The target is a DUF503 domain-containing protein from Dactylosporangium.

Target sequence: MYTGTAVFDLLLPDDSRSLKAKRSYVRPLIAYLRKFEVSVAEVGALDLTGRTEVGIAVVAAEAAHVREVLDTCERAVAGRPEFELLSVRRRLHGGDDE

Starting antibody Fv, numbered sequentially along each chain: VH: QVQLQESGPGLVKPSETLSLTCTVSGGSNAISGYIWGWIRQPPGKGLEWIGSIMDLAGAKYNPSLKSRVTISVDTSKNQFSLKMNSMTAADTAVYYCARVGVGSPFGGVGPVPKYFEYWGQGTLVTVSS VL: QSALTQPPSVSGAPGQRVAISCTGSSANIGAGNPVHWYQQLPRTAPKLLIYGTSIRPSGVPDRFSGSQSGTSASLVITGLQPEDEADYFCQSFDRSLRAHVFGTGTKVTVL

The predicted pose of the binder on its target:
């Protein structure tokens, strides 16, 4: 059993100047990522209006499948023009031959 | 395996608009859910990124070209397209379409790798009167 | 001017080691942005060789390796083969230009 995580560090648009405005950008992204059958939440930069960190987690029988799901999610985030994806941190856990 | 094929005119007059189409084929790869790009290679020069698009998300453009470039997707035909206005001799190049790969390694933290994982064969566009 | 500079050519005998530098700036490689490498055979499209600085996609021989330090990156070919004769380009993201940028290209000649 393998578990994978990723944290996406995102720069929001210049007009994200309140936590309400920030939520209007972040909620659609979270809803979209949930379609890939991952656990997803905002996990950092919660008090910043121009920045956020979104975390995801997935479990699978094979490490290759975990990688595929994380790649799909990262691609979805990277493809959105309203965000600048500044960095990604990935971790893989489990298995005898990791 | 995904395959990309550029199509369009090989000759464009100065000041006119270039219009190119990339047809995506090869098994189960859908055009939606991936990022698609255009790159060009002028004679005797290196490669230049023009822009990229993800269906339903929108396009990003090289700021040096943004004012005259439009990239679009037609999911029903498995195609994406490039329009470039106001062509000049400096725009003579081989034009490539490509699929953009992303994928950060495990254990690292840092800027997102964005690379061009599959390329079309390229089409030469000459700008001449 | 190109944001990423490569030597115009390098050469080596079969079986030897060659290295190709890719020199950038604080706006690109020096910002920690990963470097990707492409092989372009004559009259063909570029082919991805290395991504994420050091990762080989499936089908790329392990004699190709990549690394990055400071504002520069390097592609190393060990056990040089005749089929390695090609042009090689590096690529990274430049935060000042807000664009993906490619190196000037290096022709590898097998002697």
């Amino acid at each position: 059993m393998y578990t994978g995580t990723a944290v996406f560090d995102l720069l929001l648009p210049d007009d994200s100047r309140s936590l309400k405005a920030k939520r209007s950008y972040v909620r659609p992204l979270i809803a979209y990522l949930r379609k890939f059958e991952v656990s997803v939440a905002e996990v950092g930069a919660l008090d910043l209006t121009g920045r956020t960190e979104v975390g995801i987690a997935v479990v699978a029988a094979e490490a290759a499948h975990v990688r595929e799901v994380l790649d799909t999610c990262e691609r979805a985030v990277a493809g959105r023009p309203e965000f600048e994806l500044l960095s990604v941190r990935r971790r893989l856990h489990g298995g005898d031959d990791e | 395996q995904v395959q990309l094929q550029e199509s369009g005119p090989g000759l464009v007059k100065p000041s006119e608009t270039l219009s190119l189409t990339c047809t995506v084929s090869g098994g189960s790869n859908a055009i939606s859910g991936y990022i698609w790009g255009w790159i060009r290679q002028p004679p005797g020069k290196g490669l230049e990124w023009i822009g990229s698009i993800m269906d339903l998300a929108g396009a990003k453009y090289n700021p040096s070209l943004k004012s005259r470039v439009t990239i679009s997707v037609d999911t029903s035909k498995n195609q994406f397209s490039l329009k470039m206005n106001s062509m000049t001799a400096a725009d003579t190049a081989v034009y490539y379409c490509a699929r953009v790969g992303v994928g950060s390694p495990f254990g690292g933290v840092g800027p997102v790798p964005k690379y061009f994982e599959y390329w079309g064969q390229g089409t030469l566009v000459t700008v001449s009167s | 001017q190109s944001a990423l500079t490569q030597p115009p050519s390098v050469s080596g005998a079969p079986g030897q080691r060659v290295a190709i530098s890719c020199t950038g700036s604080s706006a690109n490689i020096g910002a920690g942005n990963p470097v990707h490498w492409y092989q372009q055979l004559p009259r063909t499209a570029p082919k991805l060789l290395i991504y994420g600085t050091s990762i080989r996609p499936s089908g790329v021989p392990d004699r190709f390796s990549g690394s990055q330090s400071g504002t520069s990156a390097s592609l190393v070919i060990t056990g040089l083969q005749p089929e390695d004769e090609a042009d090689y380009f590096c690529q990274s993201f430049d935060r000042s230009l807000r664009a993906h940028v490619f190196g000037t290209g290096t022709k590898v000649t097998v002697l």

All structures and binding effects described here are predicted by computation, and none has been measured.

## Round 1: heavy 34

The change is heavy tyrosine 34 to glutamine, in CDR-H1, where the tyrosine packs against Arg75 on a target helix. Given this change, the model would expect essentially unaltered binding, and the starting design remains the incumbent.

Gln34 only grazes Arg75, and heavy Val102 also loses its packing there, while heavy Val112 gains a backbone hydrogen bond with target Leu86. Either the aromatic contact contributes little or the new bond offsets its loss.

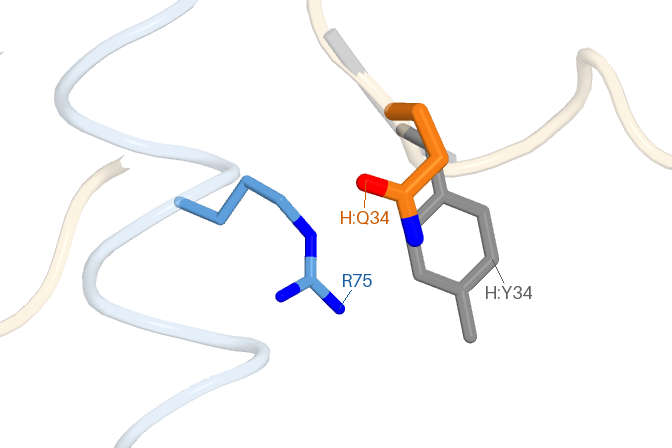
Heavy tyrosine 34 to glutamine beside target Arg75, with the old side chain gray, the new one orange and the target blue. Dashes in these pictures mark polar contacts in a single prediction; the description keeps to bonds found in a majority of the models.

## Round 2: heavy 109

Heavy valine 109, a CDR-H3 residue that packs against Arg89 on a target strand, changes to proline. Relative to the incumbent, this greatly strengthens the predicted association, and the variant becomes the incumbent.

Pro109 makes only light contact with target Val88 and Arg89, but the loop's other contacts shift. Heavy Val112 gains a backbone hydrogen bond with target Leu86, and heavy Lys114 bonds to the backbone of target Leu85. Heavy Ser104 lets go of target Glu74 and Val88, and light Arg95 comes close to the like-charged target Arg51. Proline restricts backbone rotation, so it may hold this glycine-rich loop in a shape suited to pairing with the strand.

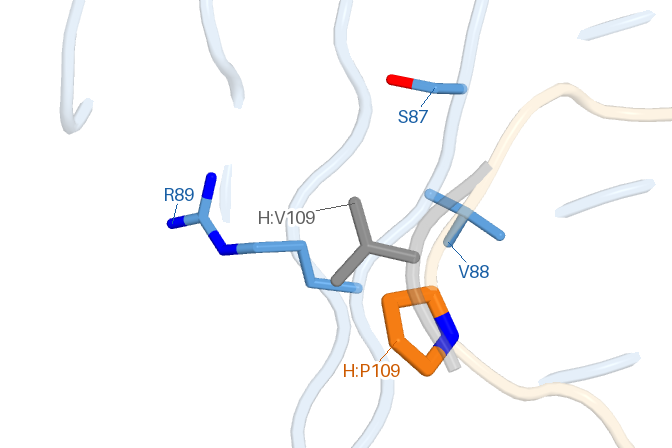
Heavy valine 109 to proline, with target Ser87, Val88 and Arg89.

## Round 3: heavy 33 and 106

Heavy glycine 33 changes to serine and heavy phenylalanine 106 to tryptophan. Gly33, in CDR-H1, hydrogen-bonds through its backbone to target Arg75. Phe106, in CDR-H3, has no stable target contact in the incumbent. The variant loses heavily on predicted affinity and is set aside.

Ser33 keeps the bond to Arg75, and Trp106 finds no lasting partner. Heavy Ala57 picks up target Tyr32, but heavy Gly110 loses its backbone bond with target Val88. Weaker strand pairing may explain the decline, although it cannot be assigned to either change.

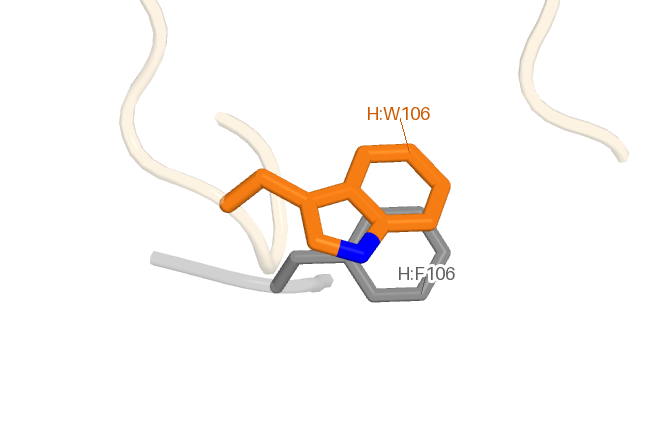
Heavy phenylalanine 106 to tryptophan, with no target residue near enough to draw.

## Round 4: light 98

Light arginine 98, in CDR-L3, changes to tyrosine. The arginine packs against target Leu11 and Pro13, hydrogen-bonds to the backbone of Leu12 and forms a salt bridge with Asp14. The predicted effect on binding is strongly unfavorable, and the incumbent stands.

Tyr98 gives up all of these contacts and merely brushes target Pro81, Phe83 and Glu84. The bond between heavy Val112 and target Leu86 also disappears. Arginine probably suits this site because its long, positively charged side chain can reach both an acid and a backbone carbonyl, which a neutral ring does not reproduce.

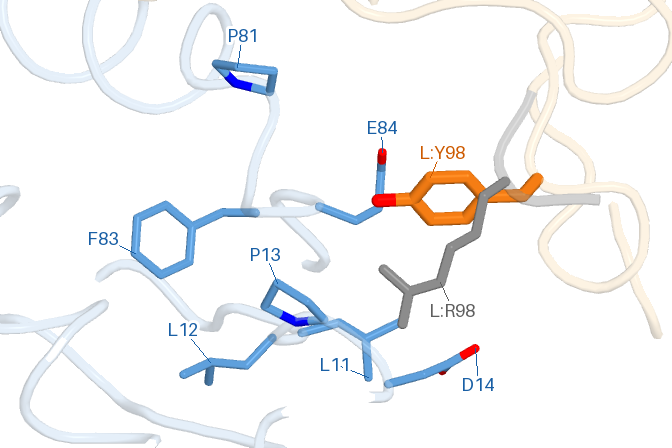
Light arginine 98 to tyrosine, with target Leu11 to Asp14, Pro81, Phe83 and Glu84.

## Round 5: heavy 33 and 108

Heavy glycine 33 to serine is paired with heavy glycine 108 to arginine. Gly33 bonds through its backbone to target Arg75, and Gly108, in CDR-H3, lightly touches target Val88. The variant's predicted affinity probably sinks far below the incumbent's, and neither change is kept.

Both new residues make the same contacts as the old. Heavy Ser104 recovers target Glu74 and Val88, but heavy Val112 loses its bond to target Leu86, and heavy Lys114 loses both its bond to Leu85 and a salt bridge with Glu84. Glycine permits backbone angles that other residues disfavor, so either replacement could distort its loop.

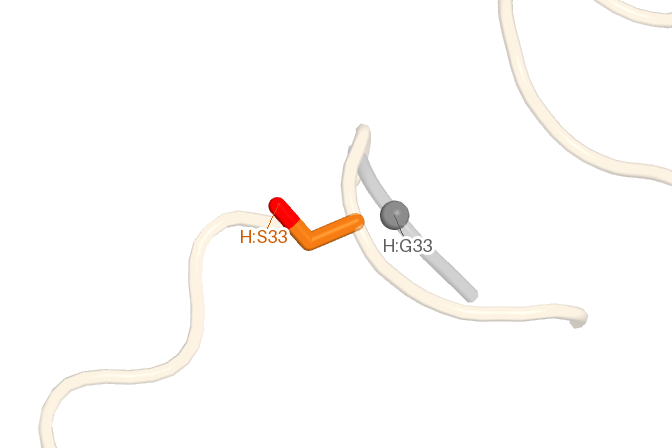
Heavy glycine 33 to serine, with no target residue in drawing range.

## Round 6: heavy 108 and light 93

The changes are heavy glycine 108 to arginine and light phenylalanine 93 to leucine. Gly108 grazes target Val88, while Phe93, in CDR-L3, packs against target Glu84. Given this pair, the model would expect diminished binding, so the incumbent is retained.

Arg108 adds no contact, and Leu93 has no consistent partner. Heavy Ser104 again recovers its contacts, but heavy Lys60 loses its hydrogen bond to the target Phe83 backbone and its salt bridge with Glu84. The heavy Val112 bond goes too. Its loss in both Arg108 variants suggests an effect of that change on CDR-H3, without isolating it.

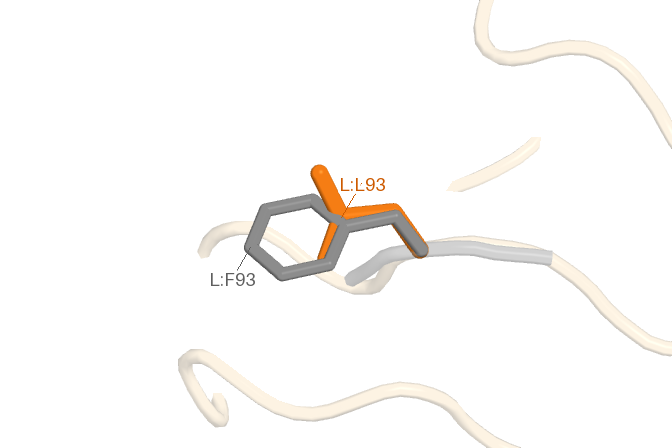
Light phenylalanine 93 to leucine, with the old binder laid onto the new pose and no target residue close enough to show.

## Round 7: heavy 108 and 110

Heavy glycine 108 changes to arginine and heavy glycine 110 to threonine. Both lie by target Val88, which Gly108 touches lightly and Gly110 engages in a backbone-to-backbone hydrogen bond. Relative to the incumbent, the pair greatly weakens the predicted association and is dropped.

Thr110 preserves the bond, and Arg108 only skims target Val88 and Arg89. Heavy Ser104 regains its contacts, while heavy Val102 leaves target Ala78 and light Arg98 leaves target Leu11. These shifts do not readily explain so large a decline, though the recurrence of Arg108 again casts suspicion on it.

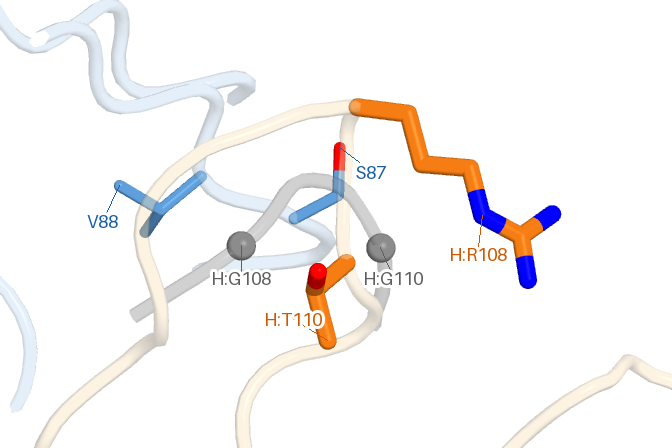
Heavy glycine 110 to threonine and glycine 108 to arginine, with target Ser87 and Val88.

## Round 8: heavy 34 and light 98

Heavy tyrosine 34 changes to leucine and light arginine 98 to asparagine. Tyr34 packs against target Arg75, and Arg98 engages target Leu11 through Asp14. Against the incumbent, the variant loses on predicted affinity by a wide margin and is not adopted.

Leu34 maintains the packing, whereas the short, neutral Asn98 only brushes target Glu84. Heavy Lys60 and Lys114 lose hydrogen bonds to the backbones of target Ala78 and Leu85, respectively. Since position 34 tolerates glutamine and replacing Arg98 alone is costly in round 4, the missing arginine is the likelier cause.

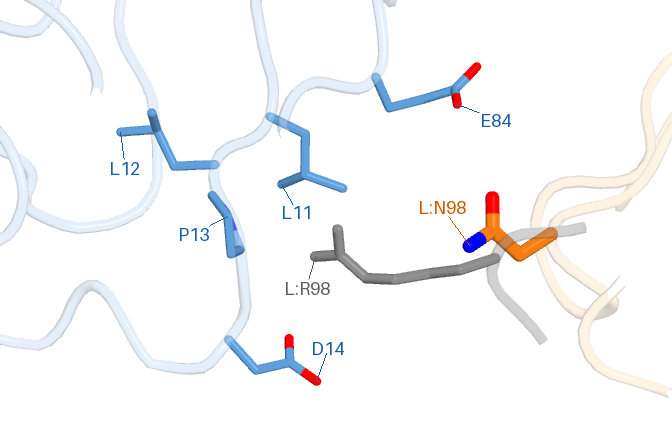
Light arginine 98 to asparagine, with target Leu11 to Asp14 and Glu84.

## Round 9: heavy 106 and 110, light 95

This round combines heavy phenylalanine 106 to tryptophan, heavy glycine 110 to threonine and light arginine 95 to isoleucine. Phe106 lacks a stable contact, and Gly110 pairs with the target Val88 backbone. Arg95, in CDR-L3, packs against target Leu86 but lies near target Arg51. The predicted effect on binding is favorable, and all three changes pass into the new incumbent.

Trp106 packs against target Arg67 and Leu70 on the helix and Arg90, Arg91 and Leu92 on the strand, a patch where leucines and arginine stems suit a broad ring. Thr110 keeps the backbone bond, and heavy Ser104 re-engages target Glu74 and Val88. Ile95 lightly touches target Leu11 and Leu86, with no charge to repel Arg51. Better packing and reduced repulsion plausibly both help. No change is isolated, however, and Trp106 and Thr110 each also occur in a much poorer variant.

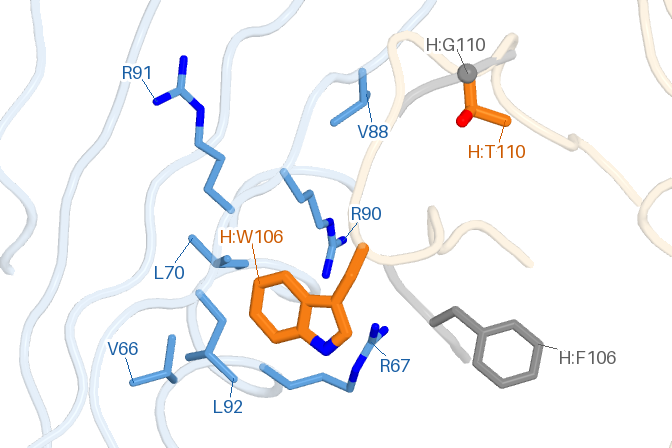
Heavy phenylalanine 106 to tryptophan and glycine 110 to threonine, with the old binder laid onto the new pose, among target Val66, Arg67, Leu70, Val88 and Arg90 to Leu92.

## Round 10: heavy 55 and 108

Heavy aspartate 55, in CDR-H2, and heavy glycine 108 both change to glutamate. Asp55 just reaches target Tyr32, and Gly108 grazes target Val88 and Arg89. Predicted affinity probably falls well below that of the incumbent, which stays in place.

Both glutamates keep only those marginal contacts, and Glu108 forms no salt bridge with Arg89. Heavy Val102 trades target Ala78 for Arg75, and heavy Gly103 gains a backbone bond to target Glu74. Variants with either charge at 108 fare poorly, which suggests a need for glycine's small size or flexibility, although Glu55 may contribute here.

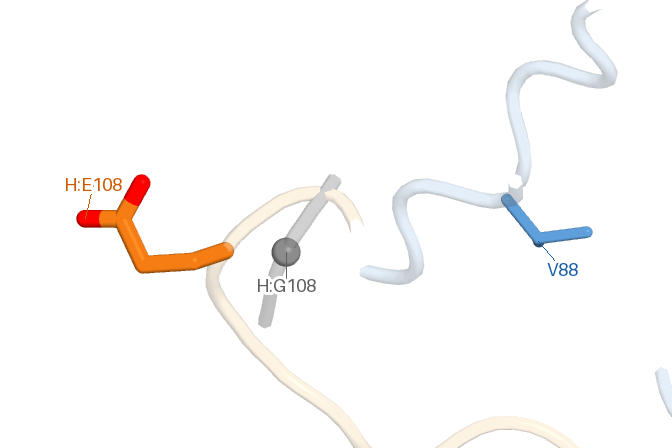
Heavy glycine 108 to glutamate beside target Val88.

## Round 11: heavy 110

Heavy threonine 110, whose backbone pairs with target Val88, changes to leucine. Given this change, the model would expect much the same binding, and the incumbent keeps its threonine.

Leu110 makes the same hydrogen bond, and no other contact shifts. Glycine, threonine and leucine can all form this bond, so the position appears to act mainly through its backbone.

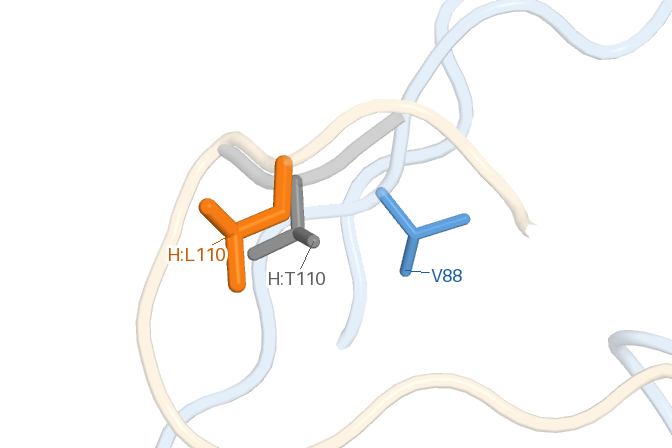
Heavy threonine 110 to leucine beside target Val88.

## Round 12: heavy 59 and light 98

Heavy alanine 59 changes to tyrosine and light arginine 98 to valine. Ala59, in CDR-H2, lightly touches target Pro81, while Arg98 packs against target Leu11 and forms a salt bridge with Asp14. Relative to the incumbent, the pair weakens the predicted association and is discarded.

Tyr59 gains nothing from its ring, and Val98 makes no lasting contact. Heavy Ile35 and Val102 pick up target Arg75, but heavy Lys60 loses its bond to target Phe83, and heavy Val112 loses its bond to Leu86 and its packing with Val88. Loss of the Asp14 salt bridge, common to every Arg98 replacement, is a likely contributor.

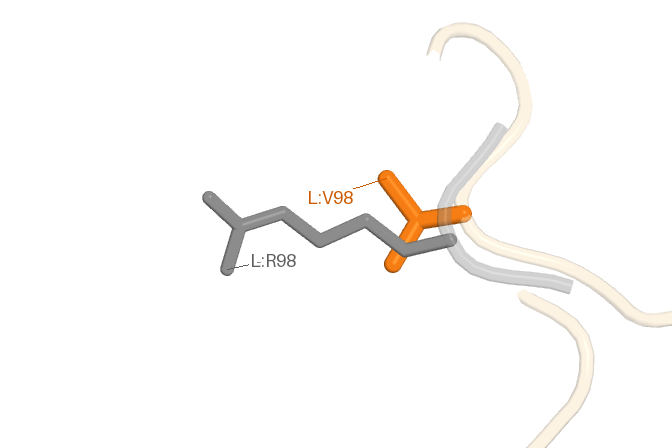
Light arginine 98 to valine, with the old binder laid onto the new pose and no target residue near enough to draw.

## Round 13: heavy 59 and light 93

The changes are heavy alanine 59 to glutamine and light phenylalanine 93 to leucine. Ala59 grazes target Pro81, and Phe93 packs against target Glu84. The variant roughly ties on predicted affinity and does not displace the incumbent.

Both contacts persist. Leucine apparently can stand in for the ring against Glu84, and position 59 seems to accept a longer side chain without using it. This tolerance points further toward Arg108 in round 6.

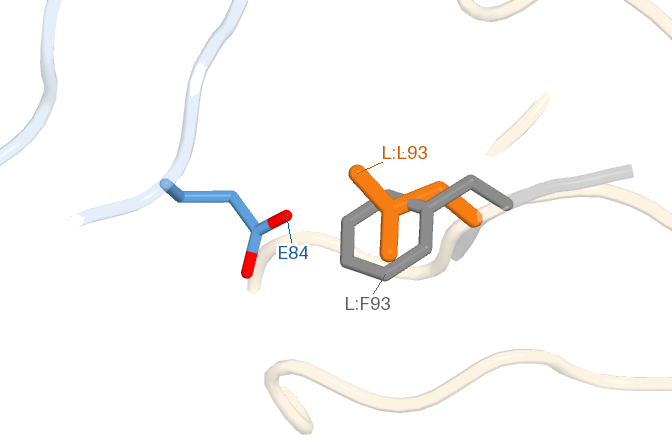
Light phenylalanine 93 to leucine beside target Glu84.

## Round 14: heavy 113 and light 93

Heavy proline 113 changes to lysine and light phenylalanine 93 to leucine. Pro113, in CDR-H3, has no stable target contact, and Phe93 rests against target Glu84. The predicted effect on binding is favorable, and the variant becomes the incumbent.

Lys113 likewise has no stable contact, and Leu93 retains Glu84. Heavy Lys114 takes over from heavy Lys60 in bonding to the target Ala78 backbone, and light Ile95 packs against target Leu86. Heavy Ser104 gains packing with target Arg90 but loses its backbone bond to Glu74, and heavy Val112 leaves target Ser87. Because Leu93 brings no gain in earlier pairings, removing the proline may be what lets the loop resettle, though that change is not tested alone.

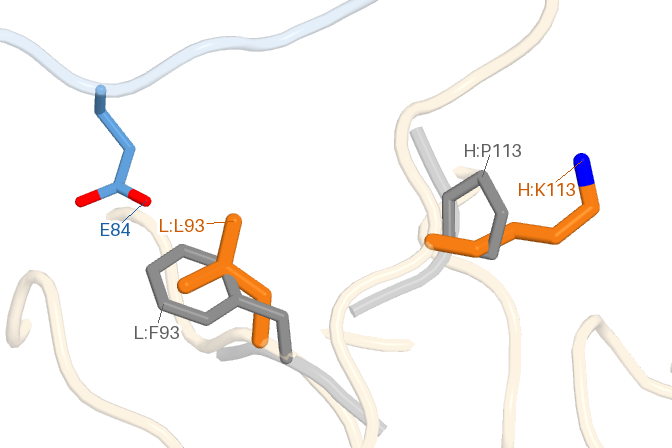
Light phenylalanine 93 to leucine and heavy proline 113 to lysine, with target Glu84.

## Round 15: heavy 33, 55 and 104

Heavy glycine 33 changes to alanine, heavy aspartate 55 to glutamate and heavy serine 104 to tyrosine. Gly33 bonds to target Arg75, and Asp55 grazes target Tyr32. Ser104, in CDR-H3, hydrogen-bonds to target Glu74 and packs against Val88 and Arg90. Predicted affinity probably sinks far below the incumbent's, and the changes are not kept.

Ala33 retains its backbone bond, and Glu55 has no stable contact. Tyr104 packs against and hydrogen-bonds to Arg90 but abandons Glu74 and Val88. Heavy Gly107 loses a bond to target Arg91, and heavy Lys114 its salt bridge with Glu84. Tyrosine may be too large for serine's place between helix and strand, but positions 33 and 55 are also altered in other poor variants.

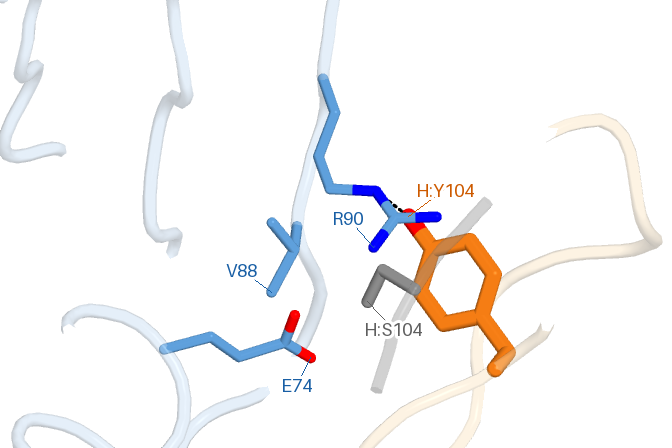
Heavy serine 104 to tyrosine, with target Glu74, Val88 and Arg90.

## The resulting design

The best design is that of round 14, which has a confidently modelled interface and is predicted to bind far better than the start. It carries heavy Trp106, Pro109, Thr110 and Lys113, and light Leu93 and Ile95.

Its sequence: VH: QVQLQESGPGLVKPSETLSLTCTVSGGSNAISGYIWGWIRQPPGKGLEWIGSIMDLAGAKYNPSLKSRVTISVDTSKNQFSLKMNSMTAADTAVYYCARVGVGSPWGGPTPVKKYFEYWGQGTLVTVSS VL: QSALTQPPSVSGAPGQRVAISCTGSSANIGAGNPVHWYQQLPRTAPKLLIYGTSIRPSGVPDRFSGSQSGTSASLVITGLQPEDEADYFCQSLDISLRAHVFGTGTKVTVL

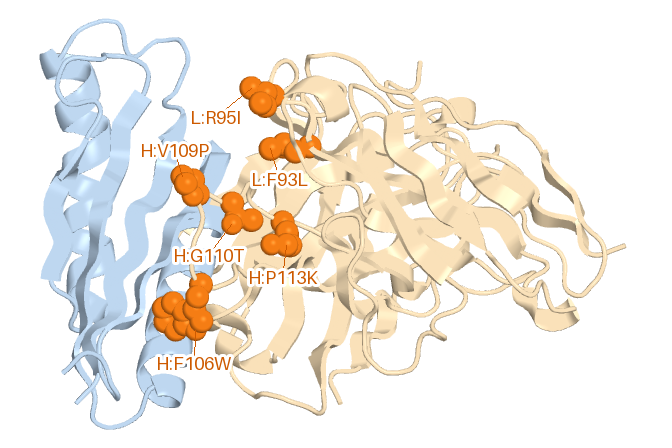
The whole final complex, with the target pale blue, the binder pale orange and side chains that differ from the start as orange spheres.

## What the predictions favor

The predictions favor a CDR-H3 that follows the target strand, with the backbones of heavy 107, 110 and 112 bonding to target Arg90, Val88 and Leu86. Proline at heavy 109 is the one isolated improvement, whereas the side chain at 110 seems to matter little. The best design also places a large aromatic at heavy 106 against target Leu70 and Leu92, a small hydrogen-bonding residue at heavy 104 by Glu74, and lysine in place of proline at heavy 113. Heavy Tyr34, Ile35 and Met54 cover the target helix from Arg75 to Gly79.

Positive charge is favored where it meets an acid: light Arg98 at target Asp14, and heavy Lys60 and Lys114 at Glu84. Near target Leu86 and Arg51, a neutral hydrophobic residue appears preferable at light 95, while light 93 accepts phenylalanine or leucine.

The clearest change to avoid is replacing light Arg98. The predictions also argue against replacing heavy Gly33 or Gly108, lengthening heavy Asp55 or enlarging heavy Ser104, although these are tested only in combination with other changes.